# Tuning an antibody Fv against a Virgisporangium response regulator receiver protein

Target sequence: MSRIVTMDGSPELAAELADVLPRQWRMSTDDPRWVDAIVLVRPDRMRVKRTRAEYPDTPILALVDHDAPVAEVVGVLEAGADACVRDGRPDLVGDHLRAYSGNTPRRFSAA

Starting Fv: VH: DVQLQESGPGLVKPSQSLSLTCSVTGYSITSGYSWSWIRQFPGNKLEWMGYIDYQGIERFNPSLKSRFSITRDTSKNQFFLKLNSVTTEDTATYYCTRTDGKTMAADFWGQGTSVTVSS VL: DIQLTQTTSSLSASLGDRVTISCRASQDVNKYLNWYQQKPDGTVKLLIYYASQLQSGVPSRFTASGSGRDYSLAISNLEQEDIATYFCQQTNKPPATFGGGTKLEIK

In silico complex, binder last:
């Protein structure tokens, strides 16, 4: 079963992420309505809040600069991102998507 | 001028597989959009079954579980429905449609093909 | 799944009338609500997408509005060709779901 991840912004980052996607995942830059995960590139807090309001249940990953201050990381998580990944680590995006595919049960997530 | 046309058998026995073809003219199924199957039961209830998009990405209605698949033949500009282990509850008119990826609105519909599941 | 209710299953009106067909969603569908016309011969066409946007080639006497959970389709100056069943569809979340339909008849 295919899963769709969408990404705003950089074609270079999209190409890097496409190279590390788990098998069932496909990258879309066409902004489809039905998505299984969202990657936001350097979002501010308002962008994250708007995205969470539009997609209450969809995983949101925020990509930030390698040297982003801790306050920025905390801010995007507080605004509603499920994870924050620093630039230069596309492998971690792949790891998050793999977990979202439902192949790894959440510990204590339902309790 | 985009046209979609369903074809396939009108009668299928219970426990067999239903296979339908949608032939598309006037637009390449690899150029854009999502290519969907929608069925209408007796009594008019409509059910979205699933799509295969122009990139080959698939999404199915969970109600159909593993019984349903969509494939395509891009050289013939066709996409296909397969529904396994049919019962009389799968008796319906089957439509193929072209749908927009953002609104998920079906802007072109085939004429529909009636399928009866009966022994 | 998001349920859509069209409480009026059948509606009878005269030529030239204005009618309104309602659709209520079980939850907010954020204007991802489309309207279709199904003629008696089974052919289906899109009338309205994204709550209020008129599809190309559809007469301007078709209008629609709504937000949140409540949406409506209005047909002004009814014509004989408007004899059909009208369906709403939400596409906010998969799976897409349809209302039960409203059959319009002309007296």

The site on this receiver protein centers on the loop from T29 to D36, flanked by strand residues such as I4 and R26 and by helix residue E54. Binder residues are marked HC (heavy chain) or LC (light chain) and numbered sequentially along each chain. Unmarked residues belong to the target.

At the start, target W34 lies against HC W48, HC Y51, HC R59, HC M104, LC P94 and LC A96, and hydrogen bonds to the LC T91 backbone. Its neighbor R33 makes a backbone-to-backbone hydrogen bond with HC G101.

All structures and binding effects here are computed predictions, not laboratory measurements. Each mutant is built from and compared with the incumbent, the best design so far.

## 1. LC P94F

LC P94, in CDR-L3, rests against target W34. Swapping it for phenylalanine leaves predicted binding about the same, so proline stays. The new ring also touches W34, while HC R59 reaches I4 and HC K102 gains a salt bridge to E54 but approaches the like-charged R33. These shifts may cancel out.

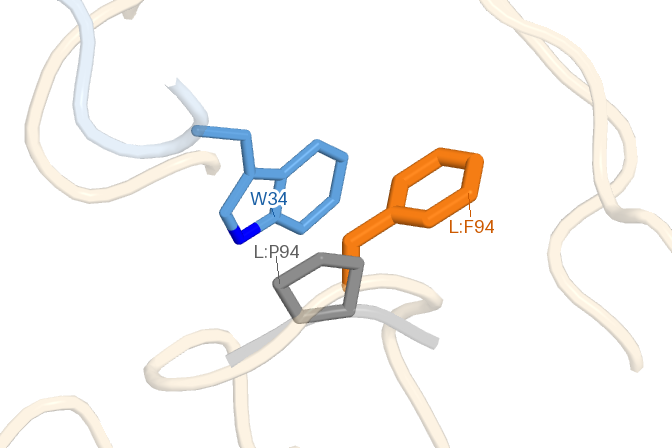
LC P94F beside target W34, with the old side chain gray, the new one orange and target residues blue. In every panel, a dashed line is a polar contact in that particular model; some don't hold up in repeat predictions, and the text doesn't count them.

## 2. LC A51T

LC A51 sits in CDR-L2 and has no consistent contact with the target. The threonine mutant is neither a better nor a poorer predicted binder and is set aside. Threonine does not engage the target either, which probably explains the tie.

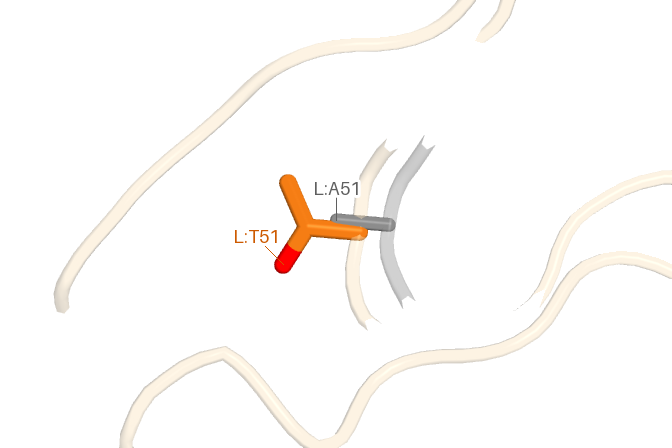
LC A51T, with no target residue near enough to draw.

## 3. HC K102N

Asparagine replaces a CDR-H3 lysine that leans on target D31. The result is a poorer predicted binder, and lysine is kept. Asparagine does hydrogen bond to the D31 backbone, but that apparently cannot make up for losing a long, positive side chain beside an acidic stretch.

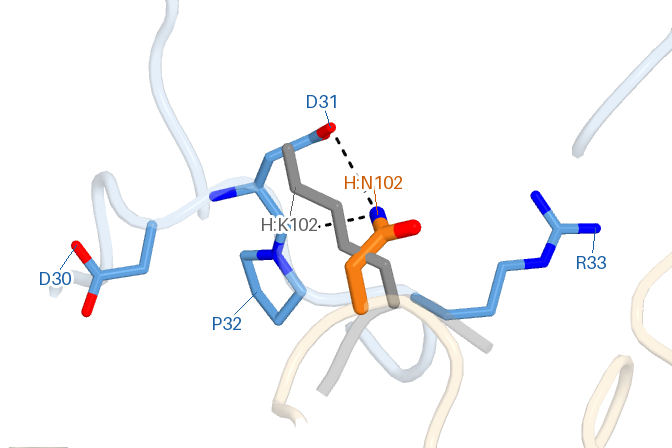
HC K102N with target D30, D31, P32 and R33.

## 4. HC Y54F

HC Y54, in CDR-H2, hydrogen bonds to target D30, and this substitution removes its hydroxyl. The mutant is a better predicted binder and becomes the incumbent.

Phenylalanine lies against D30, HC Q55 gains hydrogen bonds to the backbone of M27 and T29, and HC I57 meets S28, although HC K102 loses its close fit against D31. Giving up the tyrosine's bond may let CDR-H2 settle more favorably along the target.

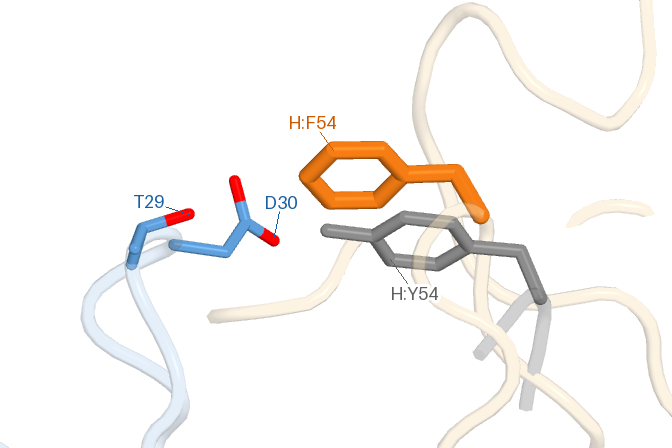
HC Y54F with target T29 and D30.

## 5. HC G56D

HC G56, also in CDR-H2, only grazes target R26. With aspartate here, predicted binding is essentially unchanged and the incumbent stands. The new residue hydrogen bonds to R26 through its backbone without forming a salt bridge, and HC Q55 loses its bond to M27, plausibly an even trade.

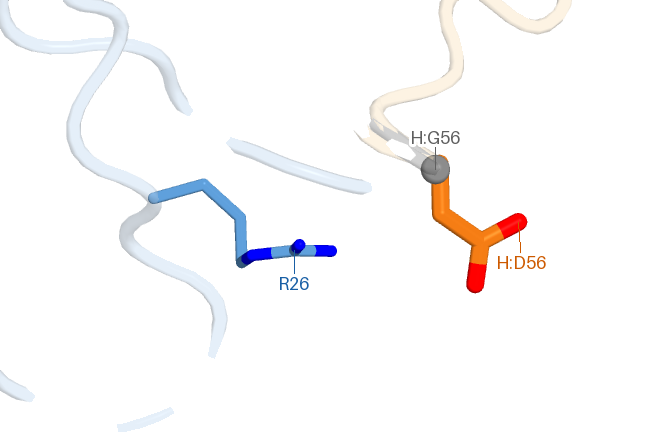
HC G56D with target R26.

## 6. HC R59M and LC P94V

Both original residues touch target W34, and HC R59, in CDR-H2, also forms a salt bridge with D36. The double mutant is a far poorer predicted binder and is dropped. It cannot be placed reliably on the target, so there are no new contacts to read. Removing the charge opposite D36 is a reasonable suspect, but neither substitution is tested alone.

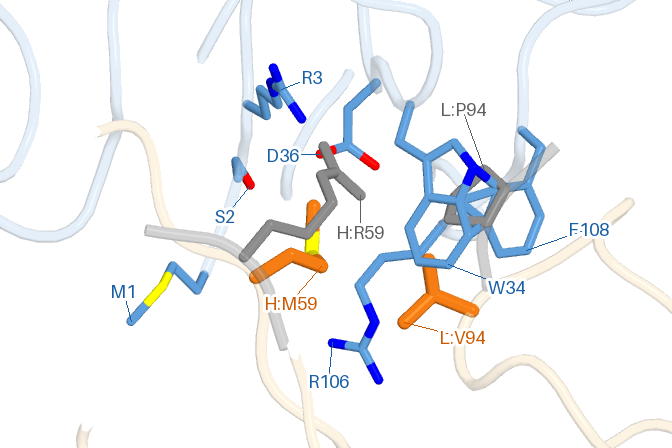
HC R59M and LC P94V with nearby target residues, including S2, R3, W34 and D36.

## 7. HC Q55F

Phenylalanine takes the place of the CDR-H2 glutamine that hydrogen bonds to the backbone of target M27 and T29. This makes a poorer predicted binder, so glutamine remains. The ring rests on R26 instead, HC I57 leaves S28, and HC K102 loses its D31 salt bridge and its contact with R33. Exposed backbone likely needs a polar partner, which phenylalanine cannot be.

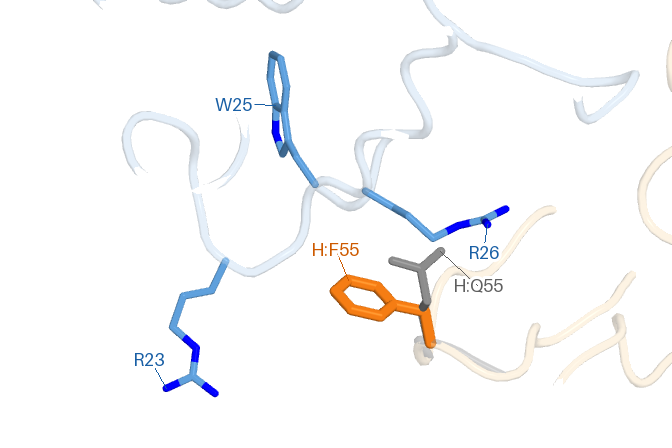
HC Q55F with target R23, W25 and R26, the old binder overlaid on the new pose.

## 8. HC F54K

HC F54 lies against target D30, and here it becomes lysine. The two designs are comparable predicted binders, and phenylalanine is retained. Lysine keeps the contact and adds a salt bridge to D30, whose benefit may be offset by the cost of shedding water. Since lysine matches phenylalanine and phenylalanine beats tyrosine, the earlier gain probably owes more to losing the hydroxyl than to any need for a ring.

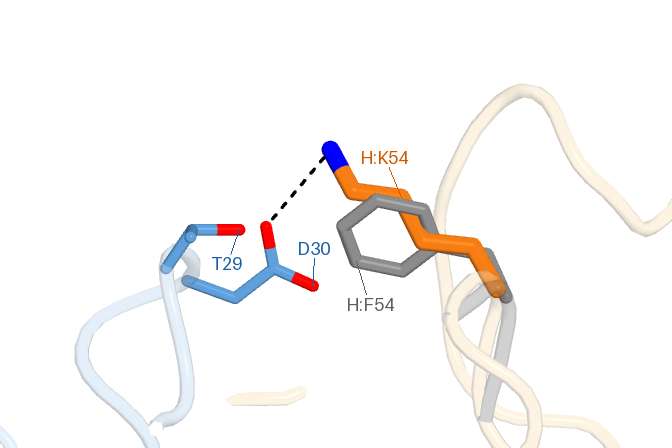
HC F54K with target T29 and D30.

## 9. LC N92D

In CDR-L3, LC N92 hydrogen bonds to target R33. Aspartate makes no appreciable difference to predicted binding and is not carried forward. It forms a salt bridge with R33, but the one between LC K93 and D57 disappears, so one ion pair seems to be exchanged for another.

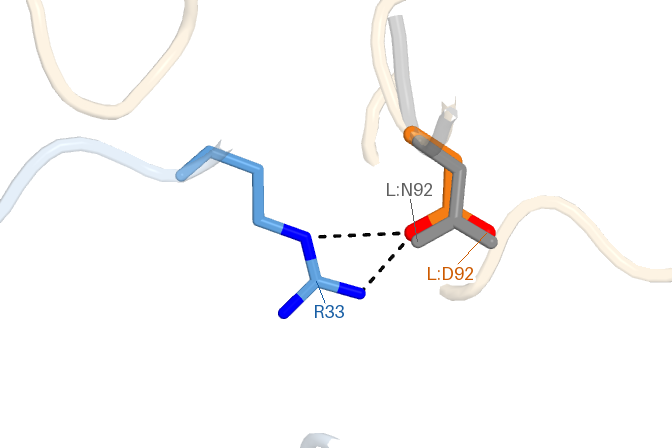
LC N92D with target R33.

## 10. HC F60M

Methionine replaces HC F60, a CDR-H2 residue that just brushes target M1. The mutant is about as good a predicted binder as the incumbent, which stays. Its contact with M1 is equally faint, suggesting that this side chain contributes little to the interface.

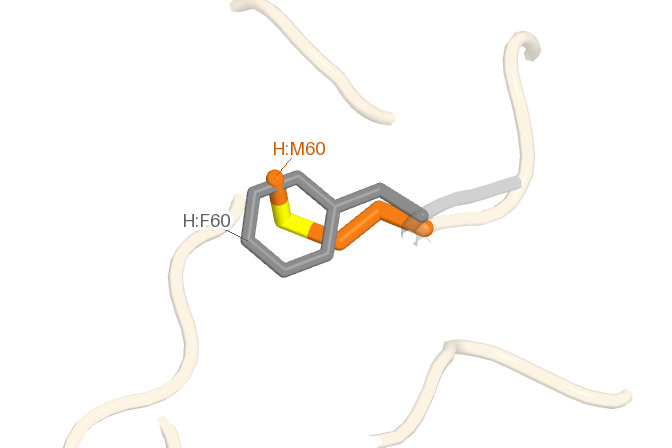
HC F60M, with no target residue close enough to show.

## 11. HC Q55L

This time leucine replaces HC Q55, the partner of the target backbone at M27 and T29. A poorer predicted binder results, and it is discarded. Leucine only skims M27, HC I57 loses S28, and HC K102 loses contacts with target R33 and Y55. With both an aromatic and an aliphatic replacement falling short, glutamine's hydrogen-bonding amide looks like the important feature.

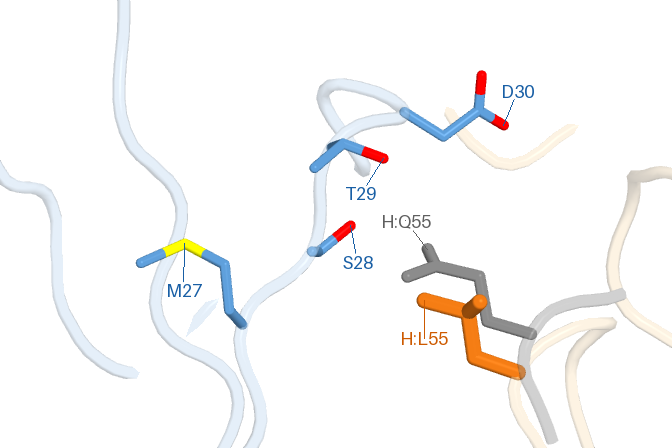
HC Q55L with target M27, S28, T29 and D30.

## 12. LC Y32I

LC Y32, in CDR-L1, lies along target R33 and hydrogen bonds to E54. Isoleucine gives a poorer predicted binder, so tyrosine stays. The new side chain still touches R33, but the E54 bond is gone, as is the contact between HC K102 and R33. Tyrosine probably suits this spot because it offers an aromatic face to the arginine and a hydroxyl to the glutamate.

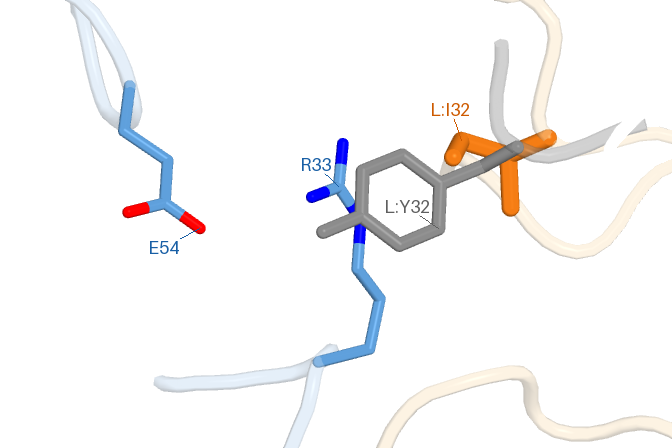
LC Y32I with target R33 and E54.

## 13. LC N30R and LC P94E

In the incumbent, LC N30 of CDR-L1 makes only glancing contact with target R33 and E54, while LC P94 sits against W34. Together the substitutions yield a better predicted binder, and both are carried forward.

LC R30 lies against E54, forms a salt bridge with it and hydrogen bonds to the backbone of A53 and E54, despite being near the positive R33. LC E94 maintains the W34 contact. HC Q55 trades its bond to M27 for one to S28, and HC E58 and HC R59 bond to the S2 backbone. Meanwhile HC R59 leaves W34 and HC K102 leaves R33. The new arginine's network is a tempting explanation, but the credit belongs to the pair.

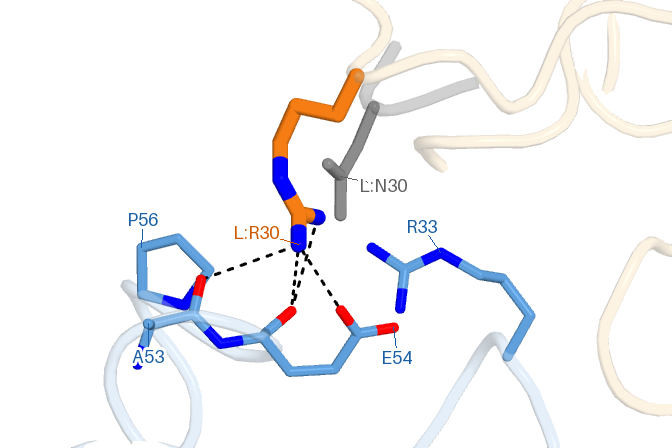
LC N30R with target R33, A53, E54 and P56.

## 14. LC E94I and LC A96L

These CDR-L3 residues both touch target W34, and both become branched hydrophobics. The mutant is a much poorer predicted binder, leaving the incumbent in place. No trustworthy bound arrangement emerges. Crowding around W34 is possible, though this mutant cannot separate the two substitutions.

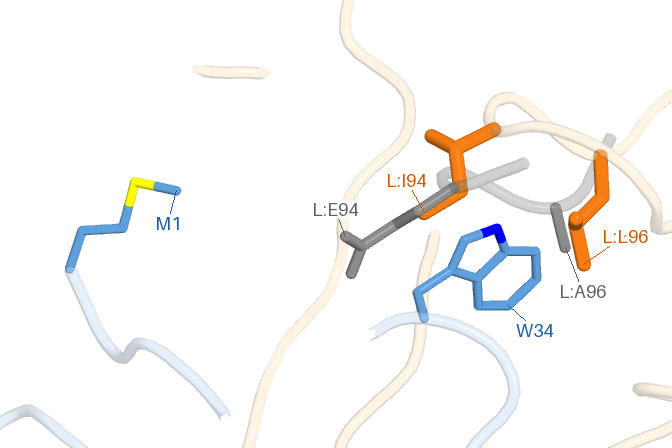
LC E94I and LC A96L with target M1 and W34.

## 15. HC S34Y

HC S34, in CDR-H1, makes no lasting contact with the target. Tyrosine here produces a better predicted binder, which takes over as incumbent. It hydrogen bonds to D30 and fits against D30 and P32. Elsewhere, HC M104 gains contact with R33, while LC N92 loses a hydrogen bond to that residue. The larger side chain likely spans a gap that serine cannot.

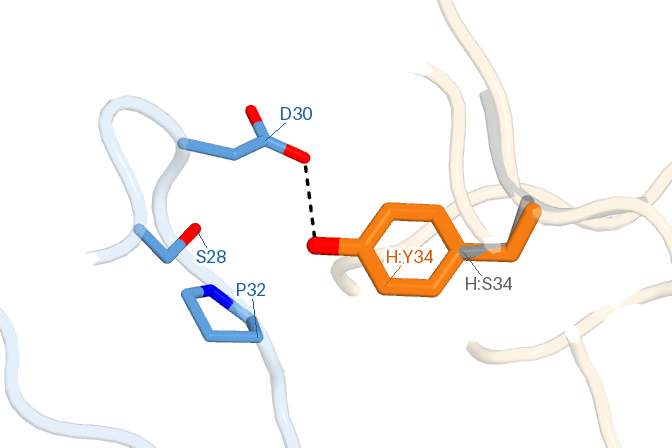
HC S34Y with target S28, D30 and P32.

## 16. LC A96L

The methyl group of LC A96 touches target W34, and leucine now replaces alanine with no other change. This is a far poorer predicted binder, so alanine is kept. Leucine still contacts W34, while LC R30 loses its salt bridge to E54. Those contacts hardly explain so large a drop, but extra bulk beside the tryptophan may shift how the target sits. This substitution could also account for the result in mutant 14.

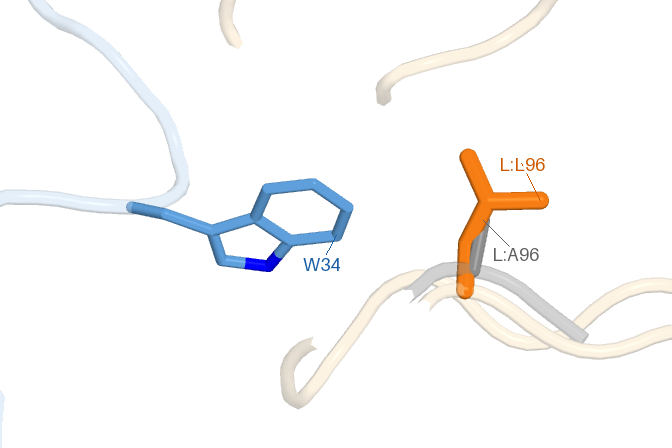
LC A96L with target W34.

## 17. HC Y51F and HC R59K

In CDR-H2, HC Y51 borders target W34, while HC R59 hydrogen bonds to the S2 backbone, touches I4 and pairs with D36. The two conservative substitutions add up to a poorer predicted binder, and neither is adopted.

Phenylalanine keeps the W34 contact, and lysine keeps I4 and the D36 salt bridge. However, the S2 bond is lost and LC E94 now sits near the like-charged D36. Arginine's broader head group may better serve this acidic corner, although the missing tyrosine hydroxyl could matter too.

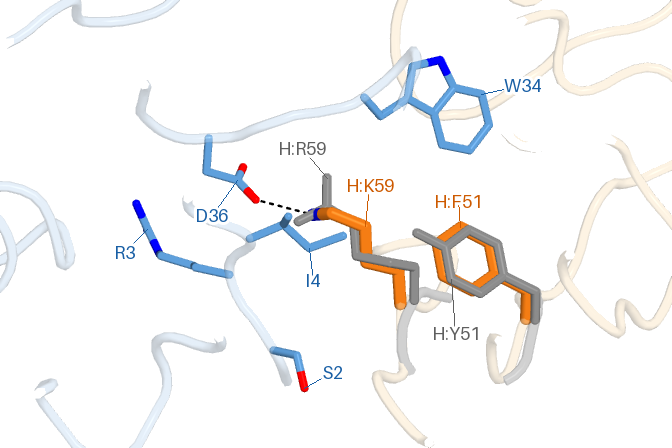
HC Y51F and HC R59K with target S2, R3, I4, W34 and D36.

## The final design

The best design is mutant 15, which carries HC S34Y, HC Y54F, LC N30R and LC P94E. It is a far better predicted binder than the starting Fv, with a confidently modelled interface.

Final Fv: VH: DVQLQESGPGLVKPSQSLSLTCSVTGYSITSGYYWSWIRQFPGNKLEWMGYIDFQGIERFNPSLKSRFSITRDTSKNQFFLKLNSVTTEDTATYYCTRTDGKTMAADFWGQGTSVTVSS VL: DIQLTQTTSSLSASLGDRVTISCRASQDVRKYLNWYQQKPDGTVKLLIYYASQLQSGVPSRFTASGSGRDYSLAISNLEQEDIATYFCQQTNKEPATFGGGTKLEIK

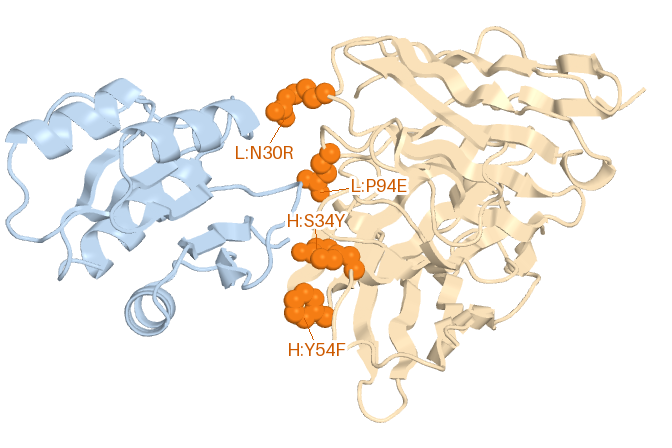
The final complex, with the target pale blue, the binder pale orange and side chains that differ from the start as orange spheres.

## What this target wants

The predictions favor a close-fitting pocket for target W34, lined by HC W48, HC Y51, HC M104, LC E94 and a small residue at LC 96. LC 94 is more permissive, accepting proline, phenylalanine or, alongside LC N30R, glutamate.

Around that pocket, they favor positive side chains facing the target's acids: HC K102 at D31, HC R59 at D36, LC R30 at E54 and LC K93 at D57. Tyrosine suits HC 34 and LC 32, where it supplies both surface contact and hydrogen bonds. HC 54 does better with phenylalanine or lysine, and HC 55 prefers glutamine for bonding to the target around S28 and T29.

The changes to avoid, on these predictions, are leucine's bulk at LC 96, hydrophobic residues at HC 55, and giving up HC K102 or LC Y32. Replacing HC R59 also looks risky, though that evidence comes only from double mutants. A new salt bridge does not guarantee better predicted binding, so check what the rest of the interface gives up for it.